# Sequence changes in a minibinder against a LuxR family regulator

The target is a LuxR family regulatory protein from Actinomycetes, or possibly one domain of it.

Target sequence: MHLVAAGSAMRHPSAARRLIDRYHRAGQPQATAARTRIERLTPRERDVLTLLARGDTNADIAARLGMRESTVKAHASRILATLDVTNRVQATLLARDAGLN

Starting binder sequence: SNELARLIARGQRLIARLRAAGEAELVDLFEQIVDAARDYKAANDDGDDDDDGDDDADDDRALILWLLDRYDRRESDDPEAQSFAAELRAALN

Predicted structure:
Amino acid sequence: MHLVAAGSAMRHPSAARRLIDRYHRAGQPQATAARTRIERLTPRERDVLTLLARGDTNADIAARLGMRESTVKAHASRILATLDVTNRVQATLLARDAGLN
Amino acid sequence: SNELARLIARGQRLIARLRAAGEAELVDLFEQIVDAARDYKAANDDGDDDDDGDDDADDDRALILWLLDRYDRRESDDPEAQSFAAELRAALN
């Protein structure tokens, strides 16, 4: 009982809330819907999405996956259309909602 | 396939004409189509009619068809581009 640093634990309520938010997000209908949408992608498209969500450039993705940069661009465009999002930031957020890391 | 190689070469000439005409969006689209066709040809080498389960070739084919559909939706009235798109689509079947 004397070892309870209540002040330290009580000083980090935002950390506990972020953990609760991540837990709820992973099990919530939004995460399930995001995973369902990503399942429409081909395996190669999921590889592309994973790398672009990490912040890789099209040139980096092309080098990693052994394809032309223009082919990466085309895959990225098709991914956005399949996911019904308009830009890379939205695709990244959807990938994070689905648990792609 | 020799047919796909000839189509790729026609696609390059079409791109050059579109670039000279200042059609930047069509140039971008057909560059993606031709490069995807090159990737498809490399994955689906000549004379291999028995291999229909190659995931990379299937992905490349699907990408080309999707890009061709985007071209069709533009309803362009360029007969050379229309003919190229139609023949490429037929070659993928």

We infer each mutation's effect from how a structure prediction model scores the interface, so structures and outcomes alike are computed, not measured.

1. We begin in the binder's third helix, with leucine 63 to glutamate. The leucine rests against the target's Ala74, His75 and Arg78. The modelled interface deteriorates sharply, and we keep the starting design as our parent sequence. The variant cannot be placed on the target with confidence, probably because a charged group is costly to bury where a hydrophobic one sat.

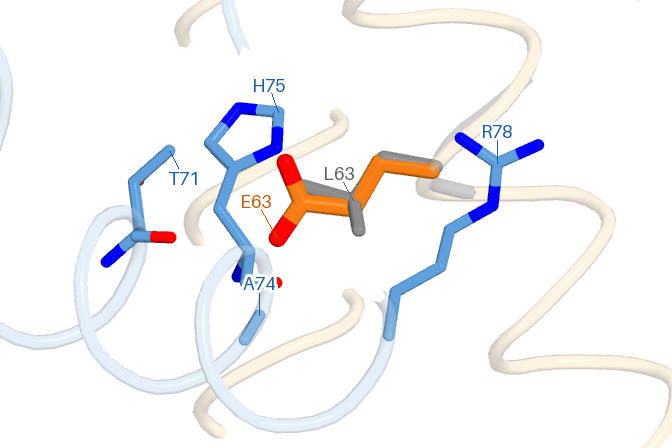
Leucine 63 (gray) to glutamate (orange), overlaid on the parent's pose, with the target's Thr71, Ala74, His75 and Arg78 in blue. These views use one predicted model apiece and draw its polar contacts as dashes; the text counts only contacts that most of the models share.

2. In the second helix, we take aspartate 35 to tyrosine. The aspartate lies against target Arg68 and hydrogen bonds to Ser70. This variant is far inferior by the score, so Asp35 stays. No reliable arrangement of the complex emerges, which suggests that a bulky ring cannot replace this short polar contact.

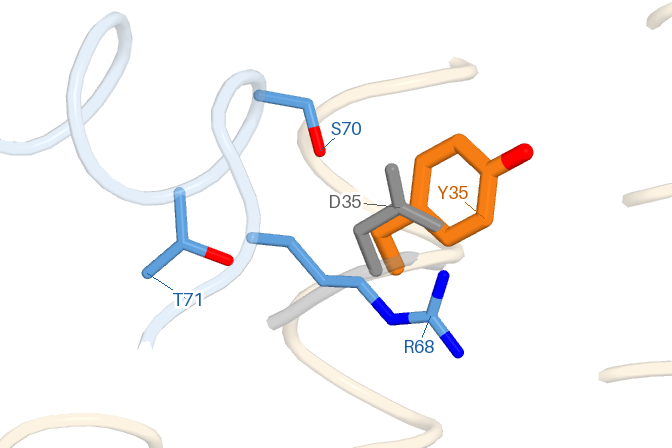
Aspartate 35 to tyrosine, with target Arg68, Ser70 and Thr71.

3. Next is aspartate 56 to glutamate, in the third helix, where the aspartate forms a salt bridge with the target's Arg44. The score is essentially unchanged, and the parent sequence stands. Glu56 only grazes Arg44, so this particular salt bridge seems to contribute little.

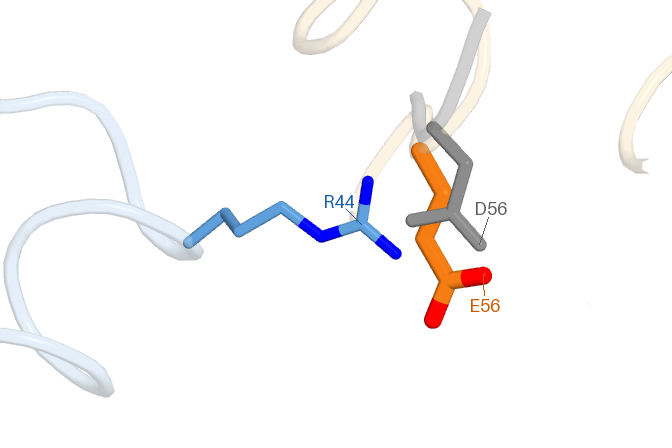
Aspartate 56 to glutamate, beside target Arg44.

4. Now consider aspartate 35 to glutamate, lengthening the side chain that meets target Arg68 and Ser70. The predicted effect is strongly negative, and we retain the aspartate. As with tyrosine, the model cannot settle on a docked position. The charge is the same, so the site probably depends on aspartate's short reach and geometry.

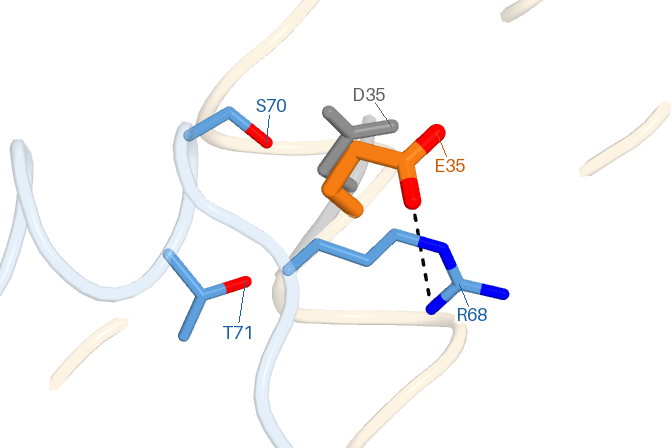
Aspartate 35 to glutamate, with target Arg68, Ser70 and Thr71.

5. Alanine 62 to arginine changes a third-helix residue that just brushes the target's Arg78. The predicted effect is neutral, and the mutation is not kept. Arg62 makes only a glancing contact with target Thr42, so the long side chain apparently finds no useful partner.

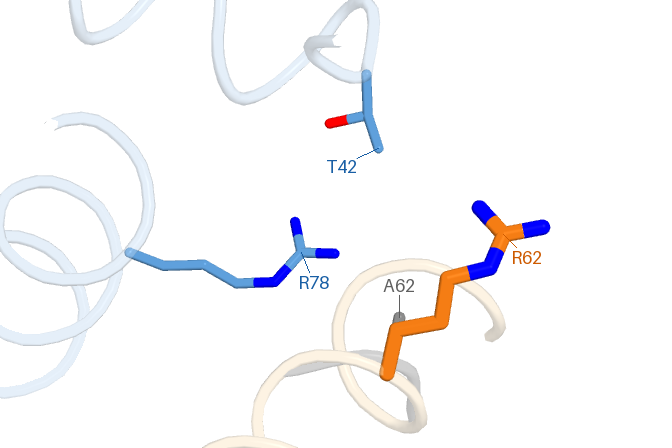
Alanine 62 to arginine, with target Thr42 and Arg78.

6. At the same position, on the fringe of target Arg78, we try alanine 62 to serine. The modelled interface improves, and this becomes the parent sequence. Ser62 hydrogen bonds to Arg78 through both side chain and backbone, while the binder's Asp59 gains a salt bridge to that arginine. A small hydroxyl plausibly helps hold Arg78 where the acid can reach it.

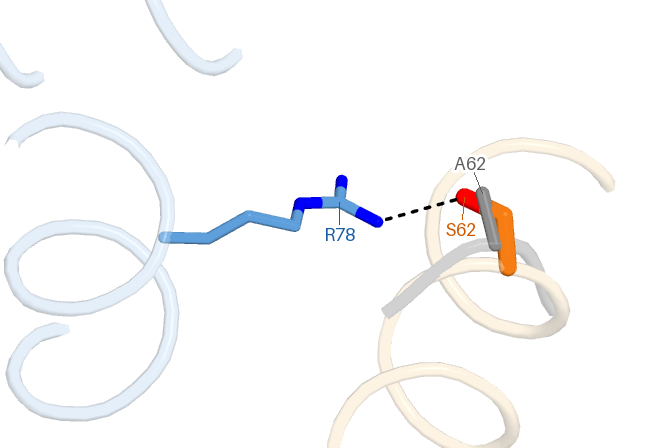
Alanine 62 to serine, beside target Arg78.

7. Farther along the third helix comes arginine 70 to methionine. The arginine lightly touches the target's Ser77. The score hardly moves, so Arg70 remains. Met70 has no consistent contact with the target, as we might expect of a peripheral position.

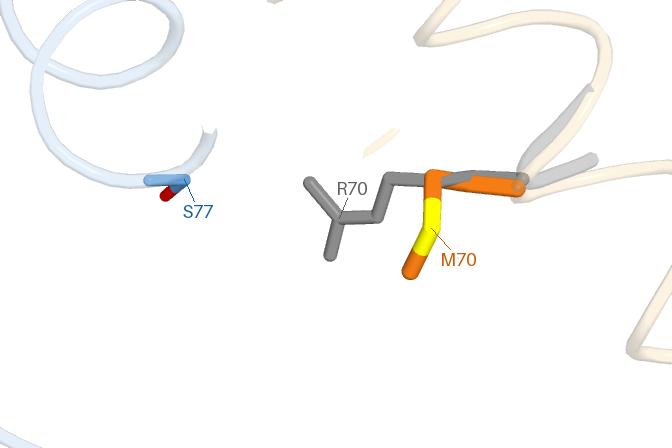
Arginine 70 to methionine, with target Ser77.

8. We turn to aspartate 59 to leucine, also in the third helix. The aspartate hydrogen bonds to target Thr42, lies against Arg44 and pairs with Arg78, though it also sits near the like charge of Glu45. By the score, the variant is much inferior, and we set it aside. Leu59 keeps only a packing contact with Thr42. Losing the polar interactions likely outweighs any relief from repulsion.

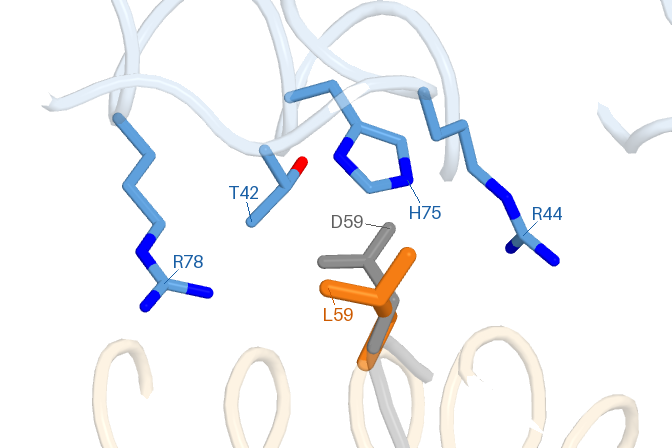
Aspartate 59 to leucine, with target Thr42, Arg44, His75 and Arg78.

9. Leucine 67 to alanine shortens a third-helix side chain that leans on the target's Ala74. The predicted effect is positive, and Ala67 joins Ser62 in the parent sequence. The alanine itself makes no lasting target contact. However, the backbones of binder Asp35 and Ala36 now hydrogen bond to target Thr71, and binder Asp39 reaches target Met67. Removing bulk may let the second helix settle closer.

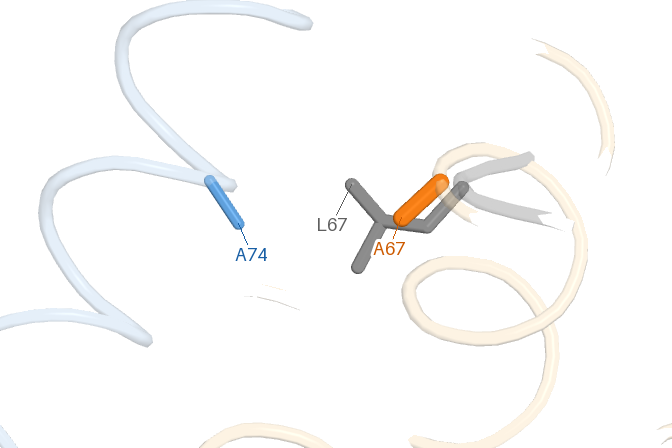
Leucine 67 to alanine, with target Ala74.

10. Next door, we take tryptophan 66 to phenylalanine. The tryptophan lies across target Ser77 and Arg78. The modelled interface deteriorates markedly, so Trp66 stays. Phe66 touches those residues and Ala81 too, and binder Arg70 now meets Ser77. Yet the backbone hydrogen bonds to target Thr71 disappear, as does binder Arg38's packing against target Arg68. The smaller ring may shift the binder at the second helix's expense.

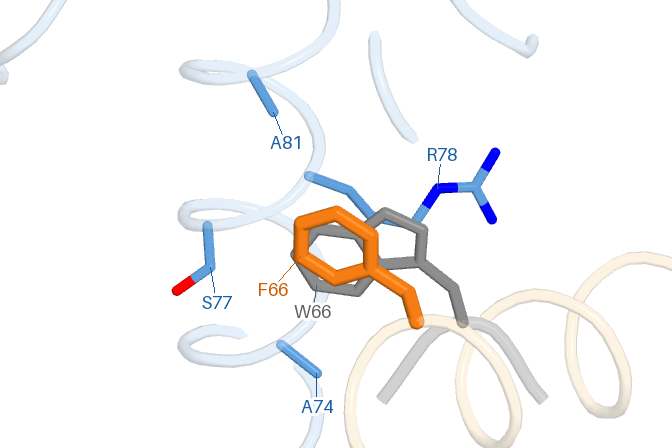
Tryptophan 66 to phenylalanine, with target Ala74, Ser77, Arg78 and Ala81.

11. Back in the second helix, alanine 36 to leucine alters a residue whose backbone hydrogen bonds to target Thr71. This variant is inferior by the score and is dropped. Leu36 merely skims Thr71 and Ala74. Its backbone bond and that of Asp35 are gone, and binder Asp39 loses contact with target Met67 and the backbone of Arg68. The larger side chain probably props the surfaces apart.

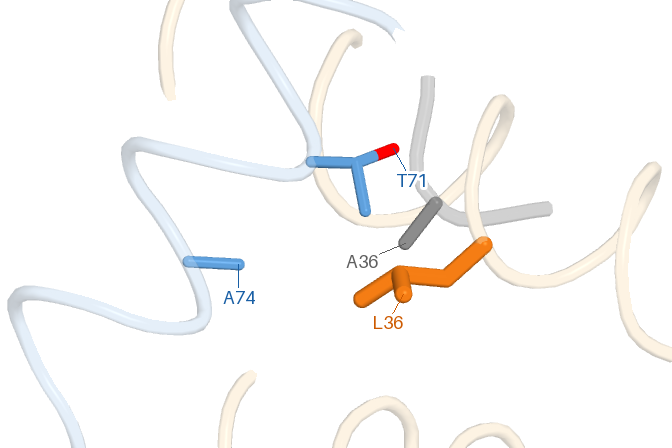
Alanine 36 to leucine, with target Thr71 and Ala74.

12. With tryptophan 66 to alanine, we remove the ring that covers target Ser77 and Arg78. The predicted effect is large and negative, leaving the parent sequence as it is. The model finds no dependable placement for this binder. Together with the phenylalanine result, that suggests tryptophan's full size and shape matter.

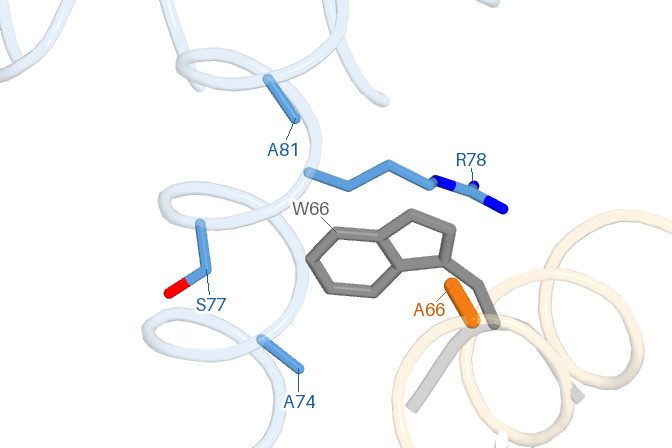
Tryptophan 66 to alanine, overlaid on the parent's pose, with target Ala74, Ser77, Arg78 and Ala81.

13. Now we take aspartate 39 to valine, in the second helix. The aspartate nestles among target Met67, Arg68 and Thr71, forming a salt bridge with Arg68 and hydrogen bonds to its backbone and to Thr71. The modelled interface deteriorates severely, and we keep Asp39. The variant's position is too uncertain to read contacts from, but valine's inability to make those polar interactions is the likely cause.

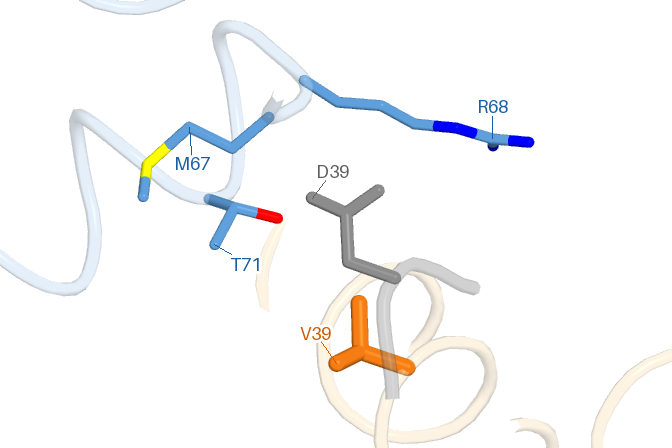
Aspartate 39 to valine, with target Met67, Arg68 and Thr71.

14. In the same helix, glutamate 31 to tyrosine replaces a residue in faint contact with the target's Ser70. The variant proves far inferior by the score and is not carried forward. Tyr31 touches Ser70 just as faintly, so the contacts do not explain this result.

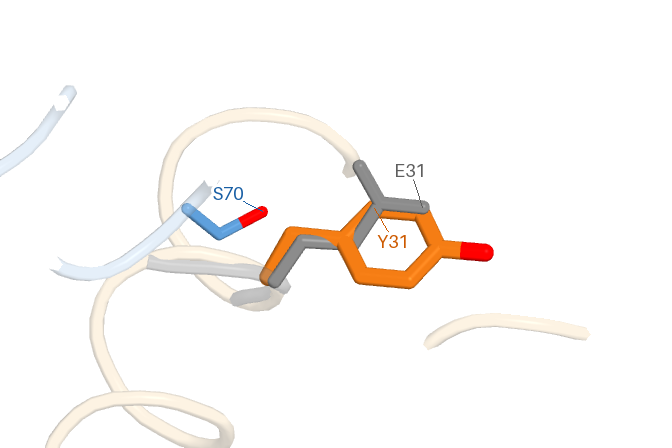
Glutamate 31 to tyrosine, beside target Ser70.

15. Arginine 38 to alanine trims a second-helix side chain that lies against target Arg68, with their positive charges close together. This variant is superior by the score and becomes the parent sequence. Ala38 still touches Arg68, and binder Asp35 gains a hydrogen bond to the backbone of target Ser70. The mutation presumably relieves repulsion while preserving contact.

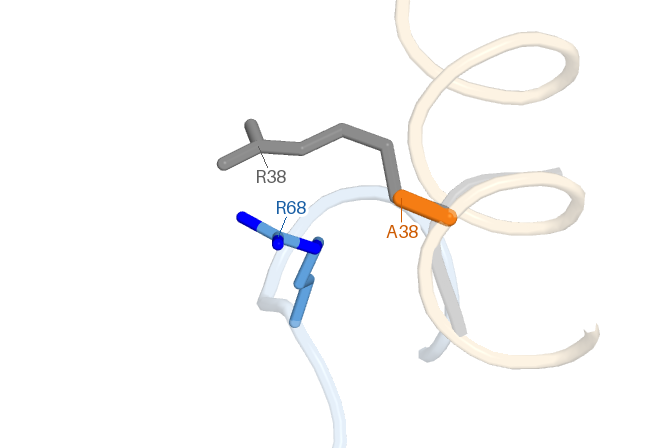
Arginine 38 to alanine, beside target Arg68.

16. With Ala38 in place, we revisit tryptophan 66 to phenylalanine, the tryptophan still resting on target Ser77 and Arg78. Again the predicted effect is strongly negative, and Trp66 is retained. Phe66 keeps those contacts and adds Ala81, but binder Asp35 loses its bond to the Ser70 backbone, and the Asp35 and Ala36 backbones let go of target Thr71. The repeat supports the idea that this ring helps position the neighbouring helix.

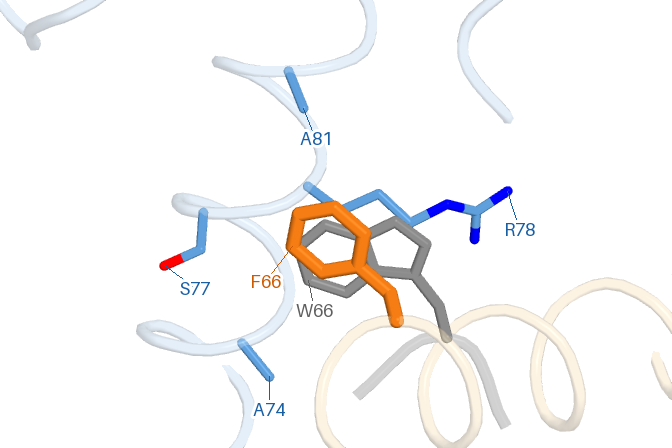
Tryptophan 66 to phenylalanine, shown with the target's Ala74, Ser77, Arg78 and Ala81.

The best design is variant 15, which combines alanine 62 to serine, leucine 67 to alanine and arginine 38 to alanine. It is far superior to the starting design by the score, and its interface is predicted with confidence.

Final binder sequence: SNELARLIARGQRLIARLRAAGEAELVDLFEQIVDAAADYKAANDDGDDDDDGDDDADDDRSLILWALDRYDRRESDDPEAQSFAAELRAALN

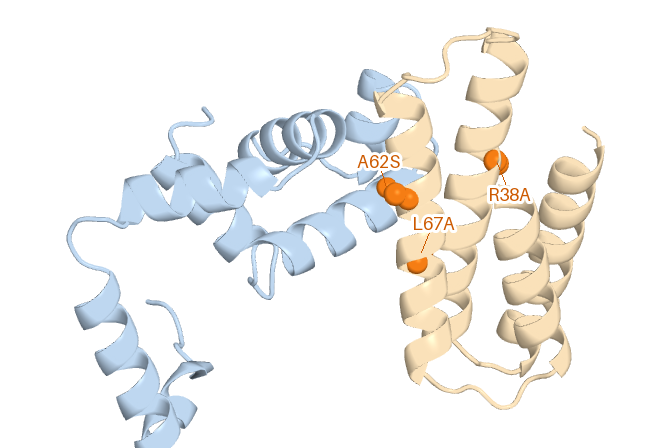
The final complex, with the target in pale blue, the binder in pale orange and the mutated side chains as orange spheres.

So what does this target want from a binder? The predictions favor acidic and polar groups facing its arginines, around a hydrophobic centre. That centre is binder Leu63, against target Ala74, His75 and Arg78, together with binder Trp66, over Ser77 and Arg78. On the second helix, they favor aspartates at 35 and 39 to engage target Arg68, Ser70 and Thr71. On the third, they favor an aspartate at 59 and a small hydroxyl at 62 to share target Arg78. Binder Asp28 also pairs with target Lys73, and Asp56 and Asp60 with target Arg44, although of these only position 56 is varied here, and it tolerates glutamate.

The predictions also favor alanine at binder positions 36, 38 and 67, apparently for close approach and less repulsion. They argue against a positive charge beside target Arg68, an acid at binder position 63, hydrophobic replacements at 39 or 59, larger side chains at 35 or 36, a smaller one at 66 and, for unclear reasons, tyrosine at 31.